# Mutating a nanobody against a FeoA-like domain

An arginine stands out on the β-sheet of this target, a FeoA-like domain protein from Thermodesulfobacteriota. Around it, the site takes in a histidine, a leucine and the hydrophobic side chains of nearby helices.

Target: MENTHHQHLPPAFPLAMATEGESVRIVSLRQGRKIQEKLLSMGIKVNDKIEVIHRQGKGAILIAKGSNRYAFGGGMALKIEVTREN

Starting nanobody: QVQLVQSGGGLVQAGGSLRLSCAASVRFSSFYVMGWYRQAPGKQRELVADIYNDGRLSYADSGKGRFTISRDNAKNTVYLQMNRLKPEDTAVYYCHAVLLDEFSPEAWGQGTQVTVSS

Computed backbone of the complex, before any changes:
């Protein structure tokens, strides 16, 4: 069960480190405005809730946001920071 | 830009088999995943099977044990072998792919009718 001391704060971590089946929330984009603008044009923004559908070696990842699926190579997945949504 | 051209399909009696094909205009390594969806009249489109670029396969329960997804990398083609077909498999079948690139664009095939008569 949830503990109230500071170790229960949900630390941000790279999307590339999320596990299949996990729900996460996007908290920041590590690489600045250009990448953030491109993700916004796809409809992906900070505070979005996403589900990790499939991962493969070298950090490539398939995620779902609602009914849409998005694939990222490992480089991009490292630049997207998330927190666990449990 | 990316085109998925489907072939196969048609009318078959219950218990029969069909193989659907989906040829891509780019190399299979450009996709994260390719697969098949179907849509029956009055129903929502549903996933049937996926093949990921790392070779992993995933099947929906409705066709598990009867349907097999496979690929031919030399022809940039994905196949759905459908055996022991039932009338409830009647639907329009769509090839679908998600590209592995910075923006992950989706591609859809034109659809092919599969009709299974009792």
């Amino acid at each position: 069960m949830e503990n109230t001391h500071h170790q229960h704060l949900p630390p941000a971590f790279p999307l590339a480190m999320a596990t299949e089946g996990e729900s996460v929330r996007i908290v920041s984009l590590r690489q600045g405005r250009k990448i953030q603008e491109k993700l916004l044009s796809m409809g992906i923004k900070v505070n979005d809730k996403i589900e990790v559908i499939h991962r493969q070696g070298k950090g490539a990842i398939l995620i779902a946001k609602g009914s849409n699926r998005y694939a990222f190579g490992g480089g991009m997945a490292l630049k997207i920071e998330v927190t666990r949504e449990n | 830009q990316v085109q998925l051209v489907q072939s196969g399909g048609g009318l078959v009696q219950a218990g029969g088999s069909l193989r659907l094909s989906c040829a891509a205009s780019v190399r299979f390594s450009s996709f994260y995943v390719m697969g098949w969806y179907r849509q029956a009249p009055g129903k929502q489109r549903e996933l049937v099977a996926d093949i990921y670029n790392d070779g992993r396969l995933s099947y929906a329960d409705s066709g598990k044990g009867r349907f097999t997804i496979s690929r031919d990398n030399a022809k940039n083609t994905v196949y759905l072998q459908m055996n022991r077909l039932k009338p409830e498999d009647t639907a329009v079948y769509y090839c679908h792919a998600v590209l592995l690139d910075e923006f992950s664009p989706e591609a859809w095939g034109q659809g092919t009718q599969v009709t299974v008569s009792s």

Every structure here was predicted, and every effect rests on a computed assessment of the interface, not an experiment. Numbering is sequential along each chain. Residues belong to the nanobody unless marked as the target's.

## Y52->F, D54->Y, F103->W

In CDR2, Y52 lay against target H54 and D54 grazed target H54 and Q56, while F103 in CDR3 rested on target K38 and M42. Built from the starting design, this mutant was predicted to bind far more weakly. It had no reliable placement, perhaps because of the added bulk.

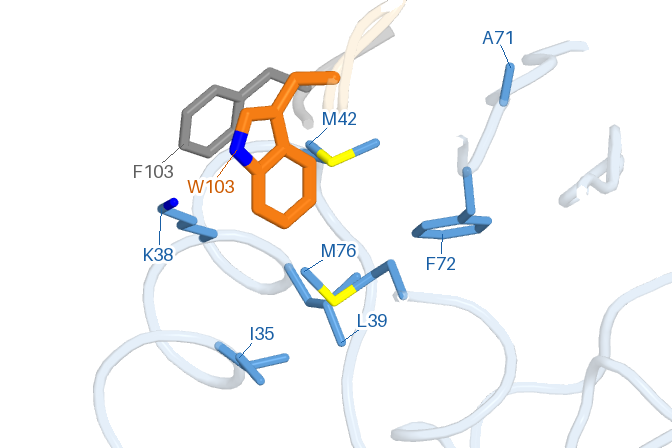
F103->W near target K38 and M42, with the old side chain gray, the new orange and target residues blue. These views use one predicted model apiece and draw its polar contacts as dashes; the text counts only contacts that most of the models share.

## F28->L, E102->R, E106->Q

F28 in CDR1 had no lasting contact, E102 touched target M76, and E106 brushed target R69. The mutations helped predicted binding and were carried forward. R102 reached target I35 as well as M76, plausibly through its longer side chain. Q106 grazed target N68 and R69, and L28 still made no steady contact.

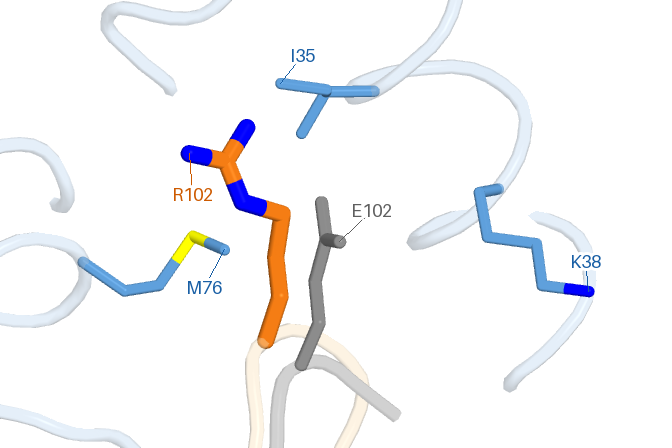
E102->R near target I35 and M76.

## V98->W, Q106->Y

V98 sat against target Y70 and A71, with Q106 lightly touching target N68 and R69. Modelled binding fell sharply from the best design so far. No convincing complex emerged; tryptophan may be too large to lie against this strand.

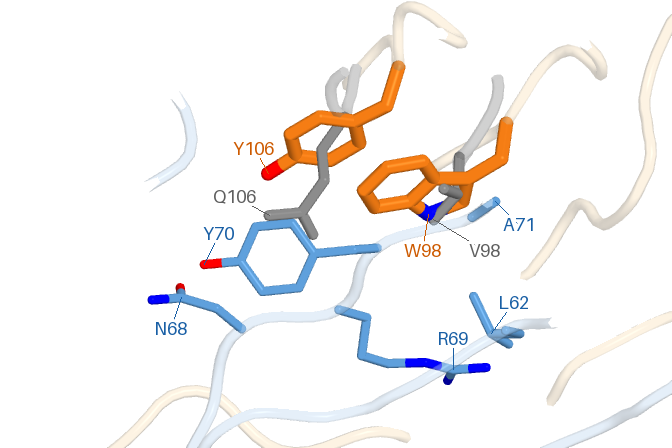
V98->W and Q106->Y near target R69, Y70 and A71.

## R102->E, S104->G

R102 contacted target I35 and M76, while S104 lay on target Y70 and A71 and hydrogen-bonded to A71's backbone. The mutant was predicted to underperform the best design so far. G104 made a backbone hydrogen bond with target A71 and F103 gained target L39 and M76, but E102 lost target I35. That loss, or the missing serine packing, may explain the decline.

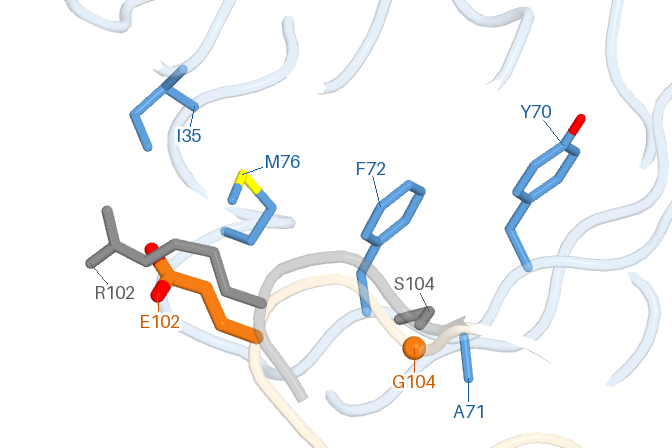
S104->G and R102->E near target I35, A71 and M76.

## V33->Q, R56->Q, S104->W

V33 touched target L62, R56 bonded with target E20 and H54, and S104 adjoined target A71. This was a far weaker predicted binder, with no dependable pose. Removing R56's salt bridge or crowding the strand with tryptophan could each be responsible.

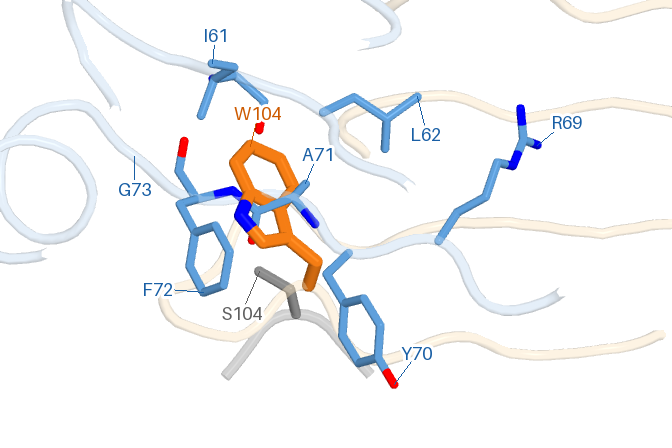
S104->W near target Y70 and A71, laid onto the earlier design's pose.

## Y52->F, S104->T

Y52 leaned on target H54 and L62, and S104 still held target A71. These mutations improved computed binding and were kept. F52 retained both partners, so the hydroxyl seemed dispensable. T104 let go of the target and R102 lost target I35 and M76, while D101 gained a backbone bond with target A71 and contact with F72, and V98 reached target R69. CDR3 apparently resettled, though these trades do not clearly explain the gain.

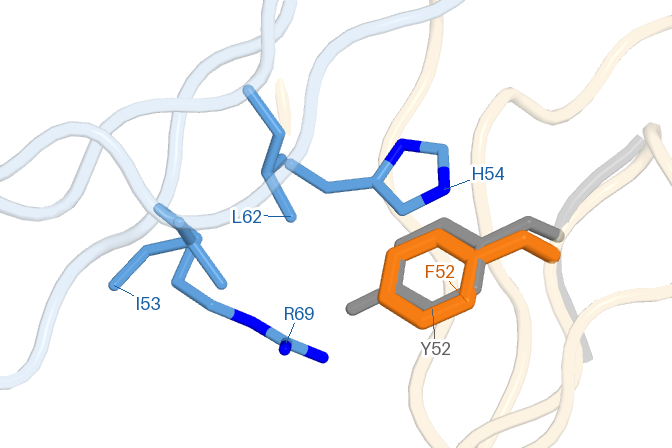
Y52->F near target H54 and L62.

## Y32->I, D101->A

Y32 hydrogen-bonded to target H54 and spread across target Q56, A60, I61, L62 and A71. D101 engaged target A71, F72 and G73. Predicted binding moved downward. I32 kept only packing against target H54, A60 and L62, and A101 merely grazed target A71. Losing hydrogen bonds in both loops probably outweighed the scattered new contacts.

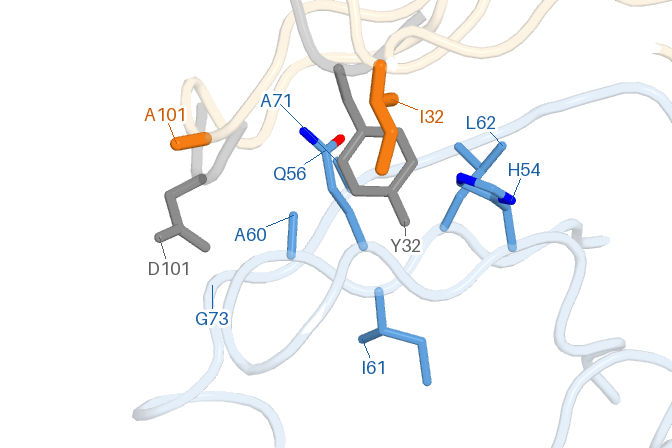
Y32->I and D101->A near target H54, L62 and A71.

## D50->S, F103->M

D50 formed a salt bridge with target R69, and F103 lay against target K38. In the model, this mutant fell far short of the best design so far. S50 disengaged, H96 lost its hydrogen bond to target R69, and M103 shifted to target S41. Depriving the arginine of its countercharge is a likely cause.

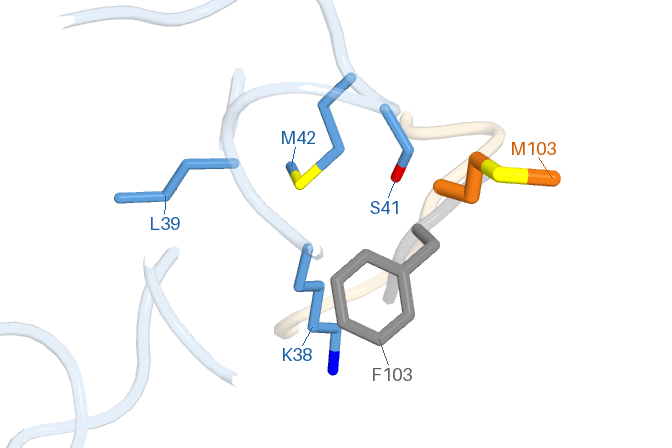
F103->M near target K38 and S41.

## Y32->H, D54->L, L99->Y

Y32 covered the patch around target H54, D54 touched target Q56, and L99 skimmed target A71. The mutant was expected to bind much more weakly. L54 and Y99 added no partners, and H32 lost target H54 and I61. The hydrogen bonds from N53 to target Q56 and H96 to target R69 also vanished, suggesting a widely loosened interface.

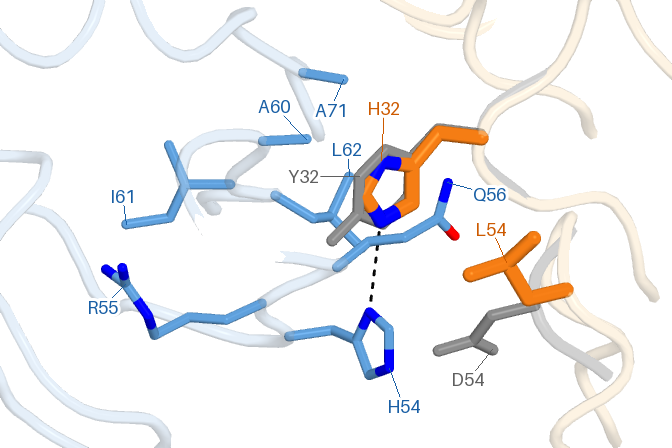
Y32->H and D54->L near target H54, Q56 and L62.

## D50->R, D101->T

D50 paired with target R69, while D101 ran along target A71, F72 and G73. The mutations badly hurt predicted binding, and the model could not settle on a complex. An arginine facing the target's arginine would plausibly be repelled.

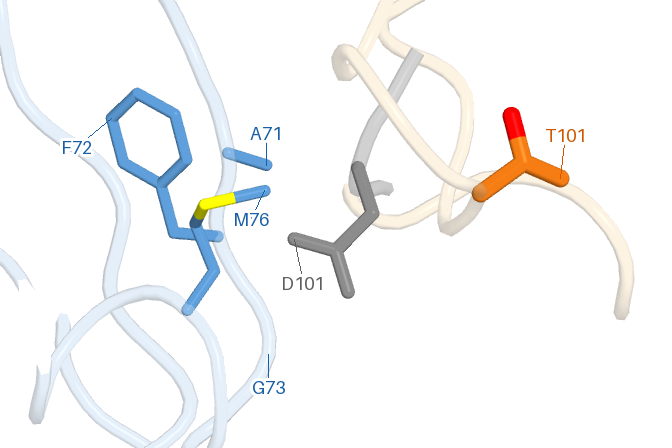
D101->T near target A71, F72 and G73, laid onto the earlier design's pose.

## Y32->G, D54->H, V98->S

Y32 and V98 both covered target L62 and A71, and D54 met target Q56. Computed binding dropped steeply, leaving no trustworthy pose. Glycine and serine probably offered too little nonpolar surface to bury the leucine.

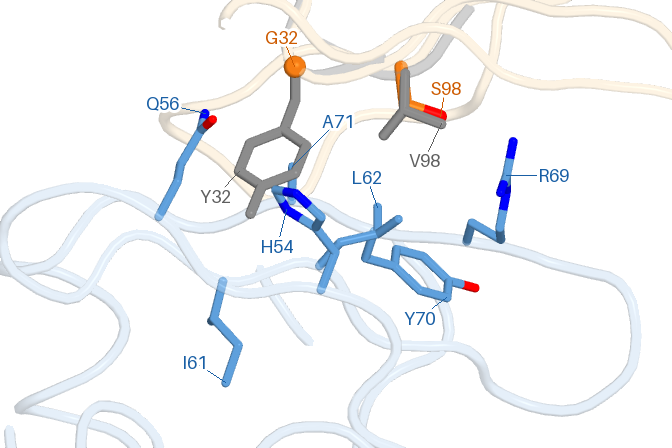
Y32->G and V98->S near target L62 and A71, laid onto the earlier design's pose.

## N53->R, L100->E, R102->M

N53 hydrogen-bonded to target Q56, L100 rested on target A71 and F72, and R102 just reached target M42. The mutant was predicted to perform about like the best design so far and was not kept. M102 nestled among target K38, L39, M42 and M76, and the backbones of Y32 and D54 bonded to target Q56. However, R53 only grazed that glutamine, E100 lost target F72, and D101 lost its hold. Gains and losses seemingly cancelled.

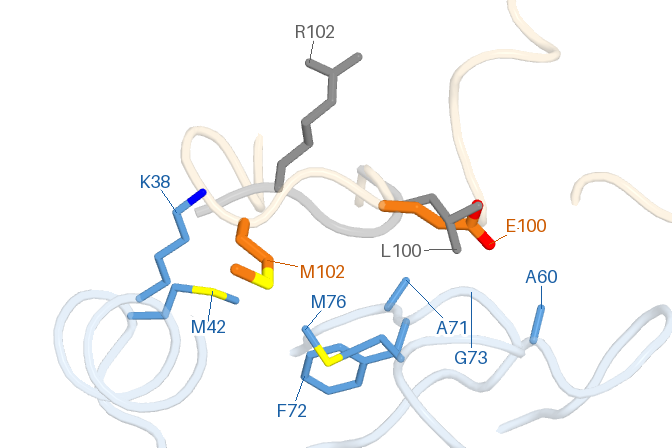
L100->E and R102->M near target M42, F72 and M76.

## Y32->I, F103->I

Y32 still hydrogen-bonded to target H54, and F103 touched target K38. This mutant was a weaker predicted binder. I103 fitted among target K38, L39, M42, F72 and M76, but I32 covered less than tyrosine had. Its hydrogen bonds were gone, as was H96's to target R69, which may have offset the added packing.

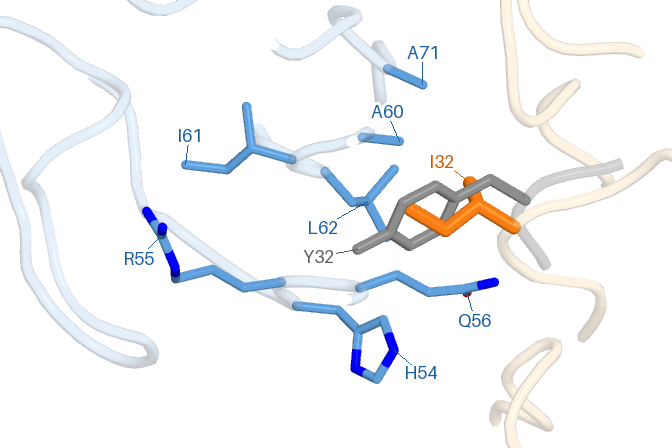
Y32->I near target H54, A60 and L62.

## Y32->Q, F52->T, V98->K

All three original residues helped enclose target L62, and V98 also touched target R69. The mutations greatly harmed modelled binding, and no credible placement remained. Polar side chains likely suited the leucine poorly, and lysine brought positive charge near the arginine.

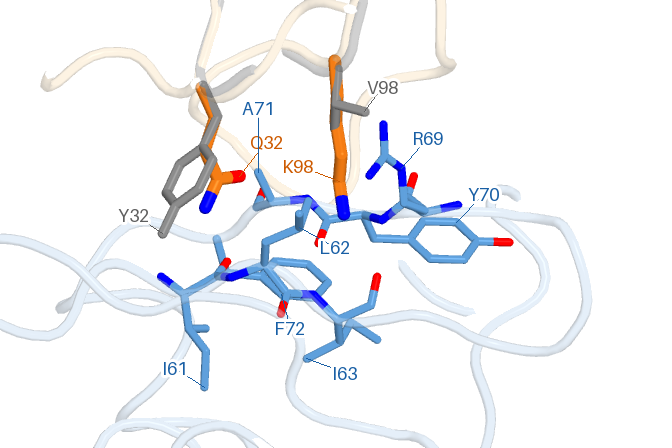
Y32->Q and V98->K near target L62 and R69, laid onto the earlier design's pose.

## Y32->I, F103->I, T104->G

Y32 spanned target H54 and its neighbors, F103 met target K38, and T104 had no stable partner. Predicted binding rose, and all three mutations were adopted. I32 lay on target H54, Q56, I61 and L62, and I103 on target I35, K38, L39, M42, F72 and M76. G104 formed a backbone hydrogen bond with target A71, as D101 and R102 did with target G73.

The two isoleucines alone had lowered predicted binding, so T104->G made the difference here, perhaps by letting CDR3 approach the strand. Glycine had earlier appeared in a weaker mutant alongside R102->E, so its value may depend on its neighbors.

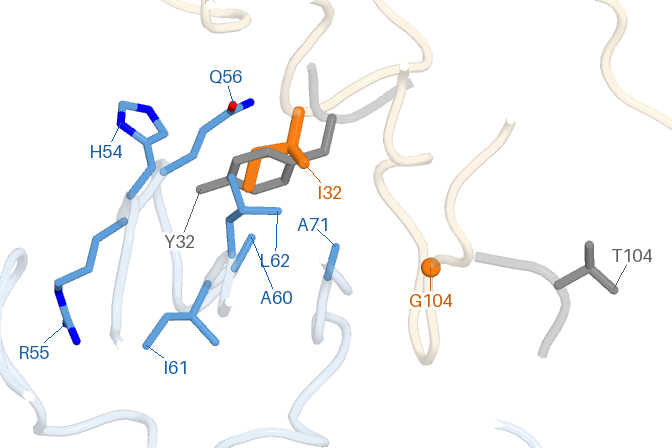
Y32->I and T104->G near target H54, L62 and A71.

## N53->G, D101->A

N53 lay against target Q56, and D101 now held target G73 only through its backbone. The mutant was predicted to outperform the best design so far and replaced it. G53 gained a backbone hydrogen bond to target Q56, possibly through greater flexibility. A101 preserved the bond to target G73, suggesting that the aspartate side chain was no longer needed.

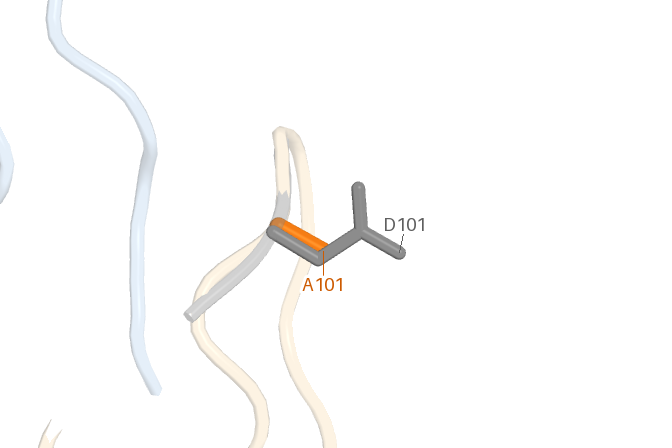
D101->A, with no target residue close enough to be drawn.

## What the predictions favor

That last mutant was the best overall, with a confidently modelled interface and far better predicted binding than the start.

Final nanobody: QVQLVQSGGGLVQAGGSLRLSCAASVRLSSFIVMGWYRQAPGKQRELVADIFGDGRLSYADSGKGRFTISRDNAKNTVYLQMNRLKPEDTAVYYCHAVLLARIGPQAWGQGTQVTVSS

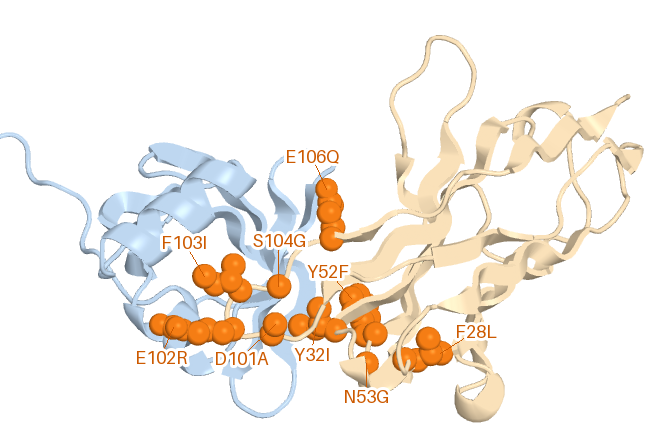
The final complex, with the target pale blue, the nanobody pale orange and changed side chains as orange spheres.

Because mutations came in groups, most preferences are inferences. The predictions favor an acidic partner for target R69, here D50, supported by hydrogen bonds from Y37 and H96. They also favor keeping R56 to engage target E20 and H54.

Target L62 appears to want nonpolar cover from I32, V33, F52 and V98, while the helical patch of target I35, L39, M42 and M76 suits an aliphatic side chain such as I103. Target Q56, A71 and G73 offer hydrogen bonds to the nanobody's backbone, here at G53, G104, A101 and R102. Small residues suited positions 53, 101 and 104 once the isoleucines were in place.

The predictions argue against removing or reversing the charge at 50, placing polar residues over target L62, and putting tryptophan at 98, 103 or 104.